# Designing an antibody Fv against the ACAP2 Arf-GAP domain

A helical arginine, with its long stem and charged tip, was the landmark of the site studied here. The target was the Arf-GAP domain of human Arf-GAP with coiled-coil, ANK repeat and PH domain-containing protein 2 (ACAP2). All structures were modelled and all effects on binding were predicted from them, not measured.

Target sequence: ESALQRVQCIPGNASCCDCGLADPRWASINLGITLCIECSGIHRSLGVHFSKVRSLTLDTWEPELLKLMCELGNDVINRVYEANVEKMGIKKPQPGQRQEKEAYIRAKYVERKFVDKYSISL

Starting Fv: VH: QVQLVQSGAEVKKPGASVKVSCKASGYTFTDYDINWVRQAPGQGLEWMGWIDPDGVLKDYAQKVQGRVTMTADTSTSTAYMDLRSLRSDDTAVYYCARQHESDDFYGIDVWGQGTTVTVSS VL: DIVMTQTPLSLSVTPGQPASISCKSSQSLLIESGKNLLYWYLQKPGQPPQLLIYEASKRASGVPDRFSGSGSGTDFTLKISRVEAEDVGIYYCMQLYYAPYTFGQGTKVEIK

The predicted pose of the binder on its target:
């Protein structure tokens, strides 16, 4: 069973975590999410200190890393990182909206503007 | 012995295209991203974008988005920057630079010698 | 975009005397690991930029110990304890916090 098949079957992982584009083939291994190619490029530009991007189809995967990816996933992570998006009236970017995606991803993961304080471990 | 060697100077007319090459030696090409930075005469440094050595992931500065294509060839350890629809304000020295990441270092550490592109009618 | 502001833009120094260059960023460059993603480059006449200081305070390989970097967050300083003739050129600060990666305007250092 391929890394792509195993990771995409996790709830929420069939669509890009940040823009919703179907069939994401990239992952952030430290965030535990799946990403489309354009959002992956934006994540890569944040640097490995915020997001470490890996291909689900072109890279090799250790069993322990695959297990971790399967324990997380877009739905779990977005309960934390997008906890306040709807409440704040923030519009999630759409596929093809490069500038909006860049601003959103920066706000979401670098500035952590949408994180619920209760969701952060103390 | 880590080295980035760029192609020679180019003189172009407005509306033409230029493709600058950047050949890497002395390190494992696939381990490092390549950045492109330009410097207009008498001006500072302006980042243009980066490319993954596999040529799959890349990011371009908004100012050149739509006019630039960055590619890489792992079989020759060479990165390329193609800038289209040239204007006189594209006259600059174009640099490639290696981006390195390890436990002890994160940064852009090695630069090519530069390629002068002159755009004039 | 993160704006990088250098002062002074020009500096004329007697050989053997110290020099100091300030770089300010429009937002913090400090990441959770404690690193500041601020870099100093020297561009000597007719040459490409060369890395002097990485992560705000660490000297790159082969860089003389008369060069030192300090600062955190938004305020950074490059110091040259004793300026030599070979230090002439334009000094740039740069951030790698996130793209677009941006440079200061440059500080031209000359010998008087």
């Amino acid at each position: 069973e391929s890394a792509l098949q195993r990771v995409q079957c996790i709830p929420g992982n069939a669509s890009c975590c940040d823009c919703g584009l179907a069939d994401p083939r990239w992952a952030s291994i430290n965030l535990g999410i799946t990403l489309c190619i354009e959002c992956s490029g934006i994540h890569r530009s944040l640097g490995v200190h915020f997001s470490k991007v890996r291909s689900l189809t072109l890279d090799t995967w250790e069993p322990e890393l695959l297990k971790l990816m399967c324990e997380l996933g877009n739905d779990v992570i977005n309960r934390v990182y997008e906890a306040n998006v709807e409440k704040m009236g923030i519009k999630k970017p759409q596929p093809g909206q490069r500038q909006e995606k860049e601003a959103y991803i920066r706000a979401k993961y670098v500035e952590r503007k949408f994180v619920d304080k209760y969701s952060i471990s103390l | 012995q880590v080295q980035l060697v760029q192609s020679g100077a180019e003189v172009k007319k407005p509306g033409a295209s230029v493709k600058v090459s950047c050949k890497a030696s002395g390190y494992t090409f696939t381990d490092y991203d390549i950045n492109w930075v330009r410097q207009a005469p008498g001006q500072g440094l302006e980042w243009m974008g980066w490319i993954d050595p596999d040529g799959v992931l890349k990011d371009y500065a908004q100012k050149v988005q739509g006019r630039v294509t960055m590619t890489a060839d792992t079989s020759t350890s060479t990165a390329y920057m193609d800038l289209r629809s040239l204007r006189s304000d594209d006259t600059a020295v174009y640099y490639c630079a290696r981006q390195h990441e390890s436990d002890d270092f994160y940064g852009i550490d090695v630069w090519g010698q530069g390629t002068t592109v002159t755009v004039s009618s | 975009d993160i704006v990088m502001t250098q002062t002074p833009l020009s500096l004329s120094v007697t050989p053997g005397q110290p020099a100091s260059i300030s770089c300010k960023s429009s937002q913090s460059l400090l990441i959770e690991s404690g690193k500041n993603l601020l870099y100093w480059y020297l561009q000597k006449p007719g040459q490409p930029p060369q890395l002097l200081i990485y992560e705000a305070s660490k000297r790159a390989s082969g860089v003389p110990d008369r060069f030192s970097g300090s600062g955190s967050g938004t305020d950074f300083t490059l110091k040259i304890s004793r300026v030599e003739a070979e230090d002439v050129g334009i000094y740039y600060c740069m951030q790698l916090y996130y793209a677009p990666y941006t440079f200061g305007q440059g500080t031209k250092v000359e010998i008087k």

Residues were numbered sequentially along each chain, not by an antibody scheme. Each variant was made from the parent sequence, meaning the best design up to that point. The first parent, the starting Fv, could not be placed reliably on the target.

## Variant 1

The light mutations E to S at position 32, Y to R at position 98 and Y to L at position 101 rendered the binder no more or less sticky in the prediction. Neither Fv had a dependable pose, so there were no contacts to compare, and the parent sequence stayed.

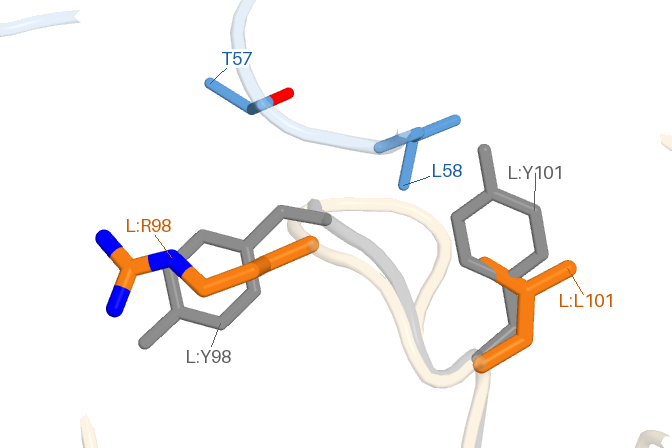
Light Y to R at position 98 and Y to L at position 101 near target T57 and L58, with the old binder overlaid on the new pose, old side chains gray, new ones orange and target residues blue. The close-ups each come from a single predicted structure, whose polar contacts are dashed; the text goes by what most predictions agree on, which may be fewer bonds.

## Variant 2

Heavy D to N at position 33 was evaluated with light E to R at position 32 and Y to T at position 98, and the result was predicted to bind as poorly as the parent sequence. Removing two acids and adding a base left the placement uncertain, and nothing was kept.

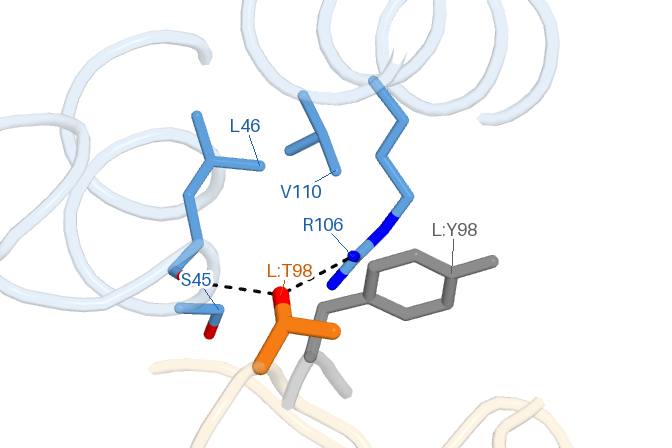
Light Y to T at position 98, with target S45, L46, R106 and V110.

## Variant 3

For heavy D to N at position 33, heavy L to F at position 57 and light L to F at position 37, predicted binding stayed equally poor. The added aromatic rings brought no defined interface, and the mutations were dropped.

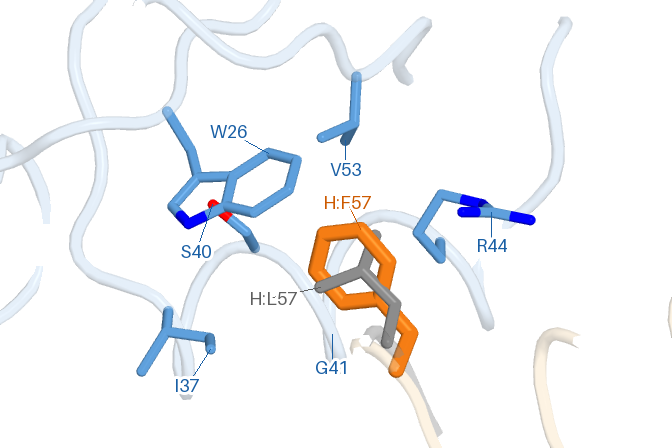
Heavy L to F at position 57, with target W26, I37, S40 and R44.

## Variant 4

Next came light E to Y at position 32, L to S at position 37 and P to Q at position 100. Computed affinity was neither raised nor lowered. The binding mode remained unresolved, and the parent sequence stood.

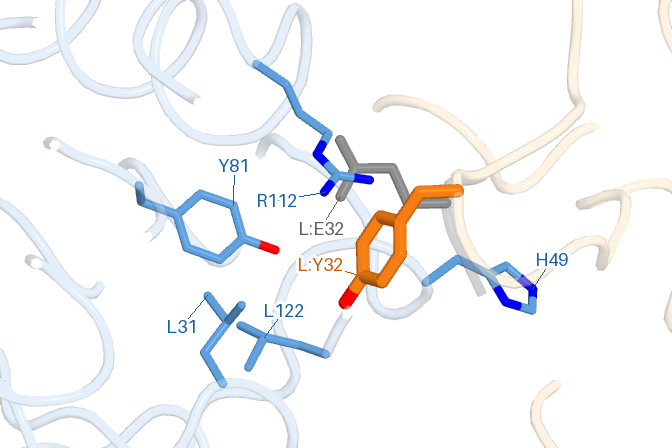
Light E to Y at position 32 in overlay, with target L31, H49, Y81 and R112.

## Variant 5

On its own, light E to G at position 32 left the modelled binder no more or less sticky. Removing this acidic side chain was not enough to settle the Fv on the target, and the glycine was not retained.

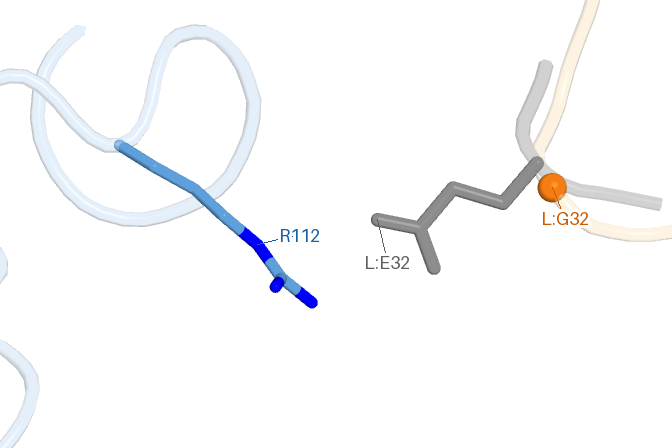
Light E to G at position 32, with target R112.

## Variant 6

Under evaluation were heavy D to E at position 103, light E to S at position 32 and light Y to I at position 98, and predicted binding was as weak as that of the parent sequence. No trustworthy contacts emerged, and the mutations were set aside.

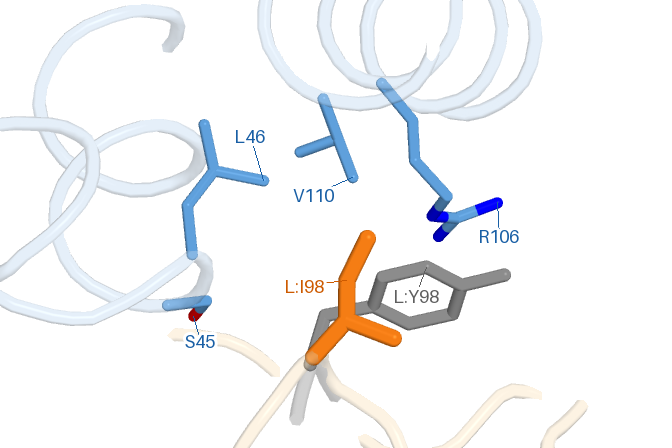
Light Y to I at position 98, with target S45, L46, R106 and V110.

## Variant 7

For heavy D to N at position 33, light E to S at position 32 and light Y to R at position 98, computed binding held at the same poor level. This recombination of earlier mutations also lacked a reliable pose, so the starting Fv remained the parent.

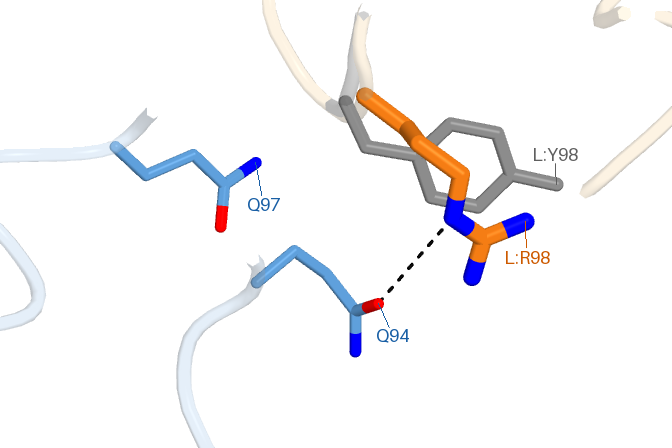
Light Y to R at position 98 in overlay, with target Q94 and Q97.

## Variant 8

This variant combined heavy D to H at position 54 with light E to M at position 32 and A to Q at position 99. Relative to the parent sequence, predicted affinity was raised.

A defined interface appeared. Heavy H54 lay against target L58 and hydrogen-bonded both to that residue's backbone and to target D59. The original aspartate may have been repelled by this target acid, whereas histidine could donate a hydrogen bond to it. Light Q99 rested on target S45, while light M32 had no consistent partner. This variant alone could not divide the credit, and all three mutations were carried forward.

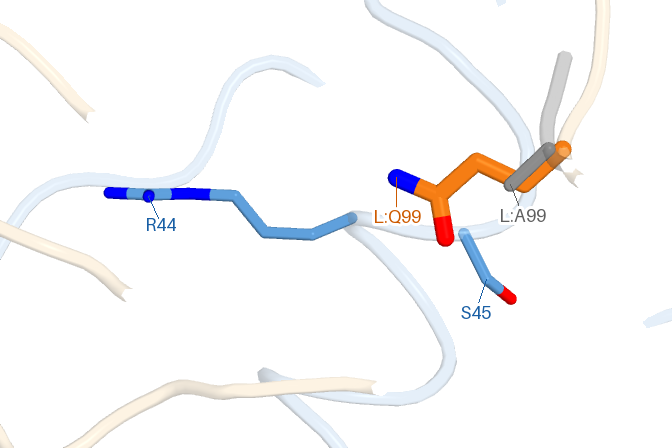
Light A to Q at position 99 in overlay, with target R44 and S45.

## Variant 9

Heavy Y to F at position 106 left the binder about as sticky as before in the prediction. Either ring leaned on target V48, suggesting that the hydroxyl contributed little. New packing of heavy H54 against target D59 and light M32 against target R112 brought no clear benefit, and the tyrosine stayed.

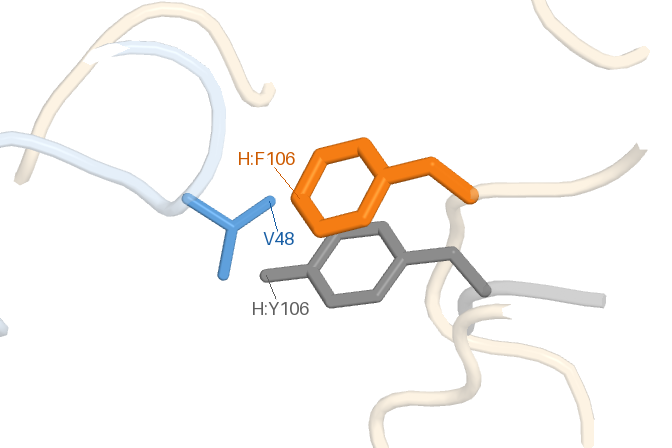
Heavy Y to F at position 106, with target V48.

## Variant 10

Heavy D to Y at position 33, D to F at position 52 and Y to F at position 106 were evaluated together, and gave a looser predicted binder than the parent sequence.

In the parent, heavy D33 formed a salt bridge with target R44, heavy D52 grazed target W26 and R44, and heavy Y106 met target V48. The variant could no longer be placed reliably and was discarded. Since heavy F106 alone had been tolerated, the likelier causes were the lost charge pair or crowding by the other new rings.

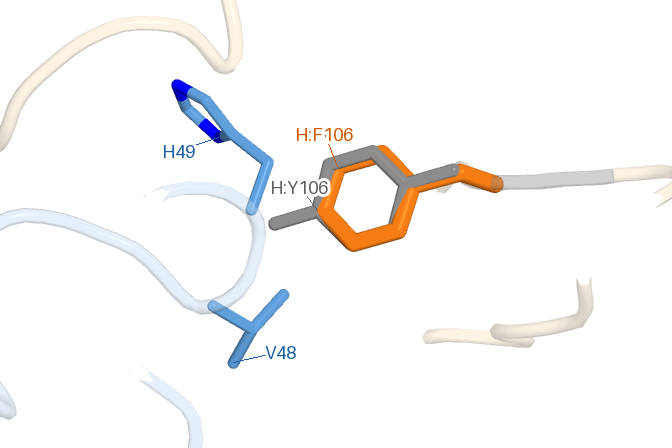
Heavy Y to F at position 106 in overlay, with target V48 and H49.

## Variant 11

For heavy H to L at position 54, predicted binding was lower. This single mutation cost the Fv its defined pose. Leucine could in principle pack against target L58, but its side chain could not replace the hydrogen bonds to that backbone and to target D59. Polar bonding therefore seemed important here, and the histidine was kept.

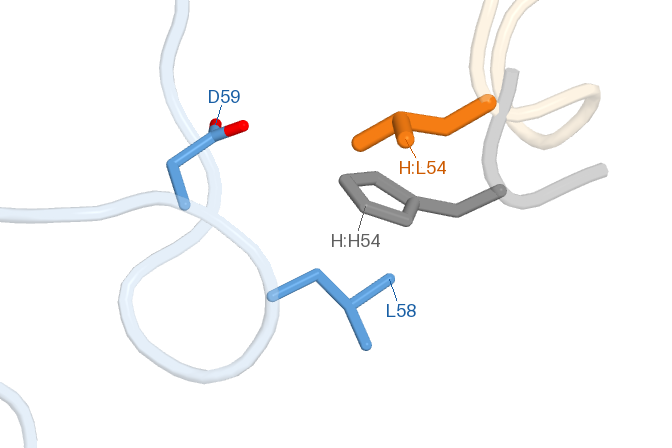
Heavy H to L at position 54, with target L58 and D59.

## Variant 12

The next mutations were heavy W to E at position 50, V to Y at position 56 and L to Y at position 57. Computed affinity was lowered.

In the parent, heavy W50 lay against target R44, and heavy V56 and L57 covered target W26 and I37, with the leucine also reaching target S40 and R44. The variant had no dependable pose and was dropped. The tyrosines may have been too bulky for this largely hydrophobic patch, or the tryptophan's broad face may have been missed.

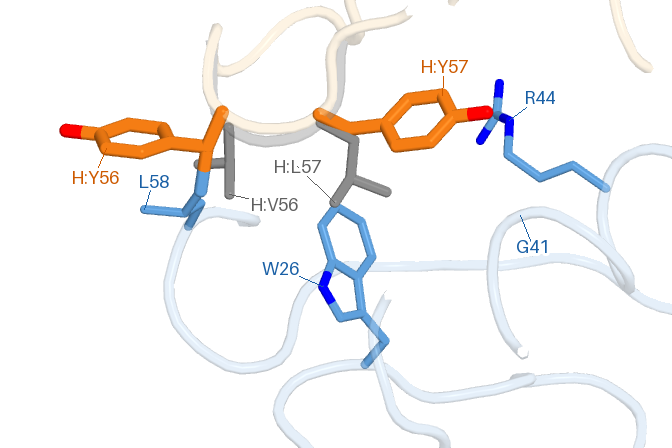
Heavy V to Y at position 56 and L to Y at position 57 in overlay, with target W26, G41, R44 and L58.

## Variant 13

Together, heavy V to I at position 56, heavy H to D at position 100 and light S to Q at position 33 rendered the modelled binder far stickier toward the target.

Heavy I56 kept valine's contacts with target W26 and I37 and, being one carbon larger, also reached target L58. Light S33 had lacked a stable partner, but the longer glutamine hydrogen-bonded to the backbone of target H49 and rested against target F50. Heavy position 100 made no lasting contact before or after.

The pose also shifted. Heavy D103 took over the salt bridge to target K52 from heavy E101, and light M32 met target R112. The gain plausibly reflected a better fit across both chains, although no mutation was isolated. All three entered the parent sequence.

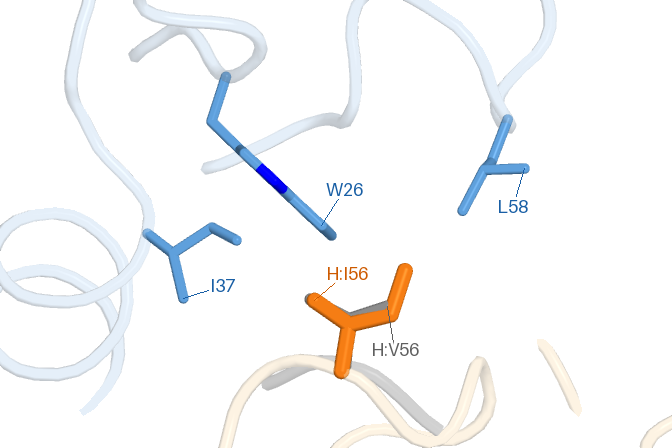
Heavy V to I at position 56, with target W26, I37 and L58.

## Variant 14

Heavy D to N at position 33, heavy H to D at position 54 and light Y to N at position 98 were evaluated, and the result was a far looser predicted binder.

The parent had paired heavy D33 with target R44, heavy H54 with target L58 and D59, and light Y98 with target E102 and R106. The variant's placement was unresolved, and it was not kept. Losing the histidine probably contributed, as in variant 11, though the other mutations may have added to the damage.

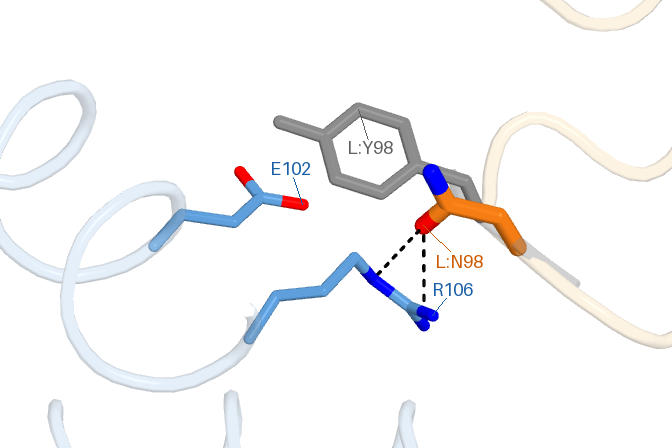
Light Y to N at position 98, with target E102 and R106.

## Variant 15

For heavy Q to L at position 99, predicted binding was probably lower. Neither side chain touched the target consistently, so any effect was presumably indirect. Heavy I56 lost target L58, and heavy D59 came close to the like-charged target E102. However, light Y97 gained packing against target F50, and light Q99 gained a backbone hydrogen bond with target S45. These mixed changes gave no clear explanation, and the glutamine stayed.

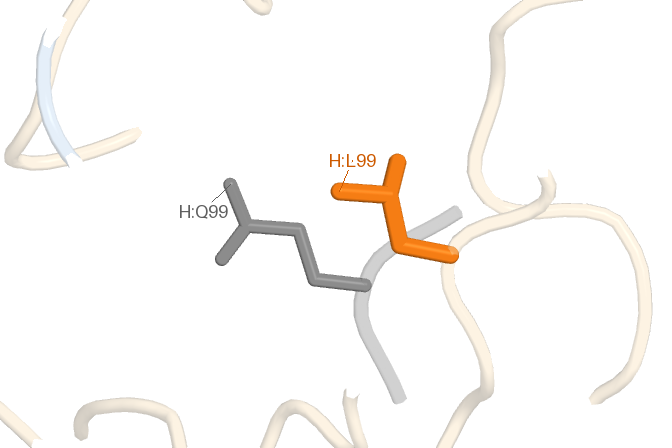
Heavy Q to L at position 99, with no target residue near enough to draw.

## Variant 16

Here the sole mutation was light Y to I at position 98. Relative to the parent sequence, predicted affinity was raised, and the isoleucine was carried forward.

Tyrosine had contacted target E102 and R106, whereas isoleucine touched only the arginine. A compact aliphatic group may have fitted its stem more comfortably, though the contacts alone did not explain the gain. The same mutation had not rescued variant 6, which suggested that its benefit depended on the surrounding interface.

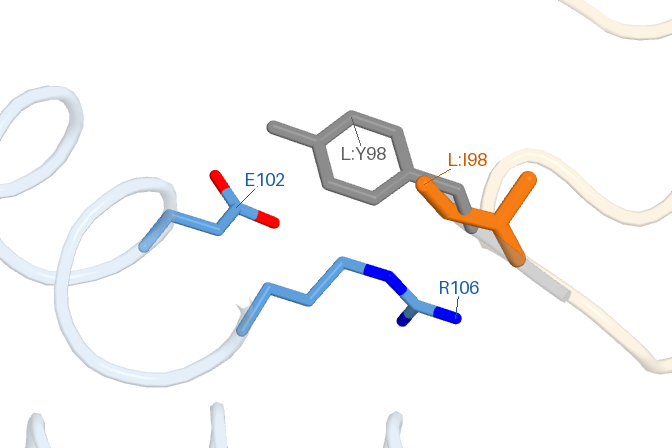
Light Y to I at position 98, with target E102 and R106.

## Variant 17

Heavy D to N at position 33, light Q to N at position 33 and light Q to A at position 99 rendered the binder far less sticky in the prediction.

Heavy N33 made only a hydrogen bond to target R44 where aspartate had made a salt bridge. Light N33, one carbon shorter than glutamine, lost target H49 and F50. Light A99 still touched target S45 and gained hydrogen bonds through its backbone to target S45 and R106.

Elsewhere, heavy W50 and D59 gained hydrogen bonds to target S45, while heavy H54 lost its packing against target D59 and heavy Y106 lost target G47 and H49. The new bonds apparently could not offset the lost charge pair and packing, though each mutation's share was unknown. None was kept.

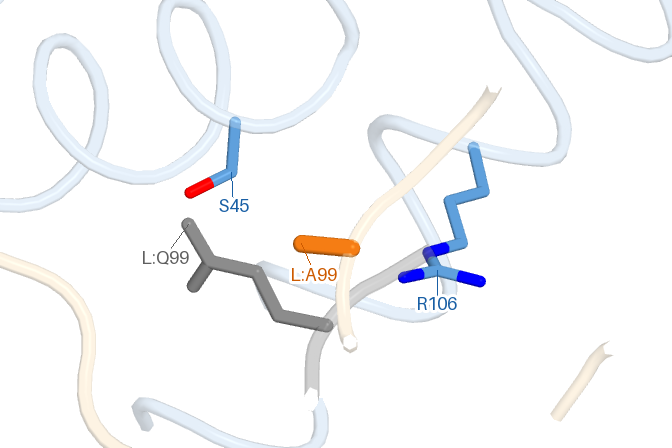
Light Q to A at position 99, with target S45 and R106.

## The resulting design

Variant 16 was the best design, with a confidently modelled interface and far better predicted binding than the start. Its new residues were heavy H54, I56 and D100 and light M32, Q33, I98 and Q99.

Final Fv: VH: QVQLVQSGAEVKKPGASVKVSCKASGYTFTDYDINWVRQAPGQGLEWMGWIDPHGILKDYAQKVQGRVTMTADTSTSTAYMDLRSLRSDDTAVYYCARQDESDDFYGIDVWGQGTTVTVSS VL: DIVMTQTPLSLSVTPGQPASISCKSSQSLLIMQGKNLLYWYLQKPGQPPQLLIYEASKRASGVPDRFSGSGSGTDFTLKISRVEAEDVGIYYCMQLYIQPYTFGQGTKVEIK

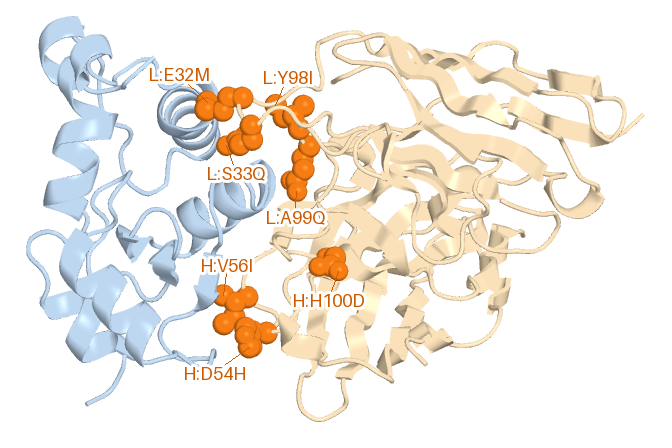
The whole final complex, with the target pale blue, the binder pale orange and side chains that differ from the start as orange spheres.

## What the target wanted from a binder

The predictions favored surrounding target R44 with acids and nonpolar surface. Heavy D33 and E101 formed salt bridges with it, while heavy W50 and L57 lay against it. Heavy D59 and D103 paired with target R98 and K52, respectively. The best-supported requirement was a hydrogen-bonding side chain, here histidine, at heavy position 54, facing target L58 and D59. Nearby, aliphatic residues at heavy positions 56 and 57 suited target W26 and I37.

Along the target loop from G47 to F50, the predictions favored an aromatic ring at heavy position 106, with or without a hydroxyl, and an amide long enough to reach the backbone from light position 33. Light I31, M32 and K35 completed that side. A compact hydrophobic residue at light position 98 suited target R106, and light Q99 covered target S45.

The predictions argued against leucine or an acid at heavy position 54, and tentatively against leucine at heavy position 99. They also disfavored variants that neutralized heavy D33, shortened light Q33, replaced heavy W50 or put aromatic rings at heavy positions 52, 56 and 57, although those mutations were tested only in combinations.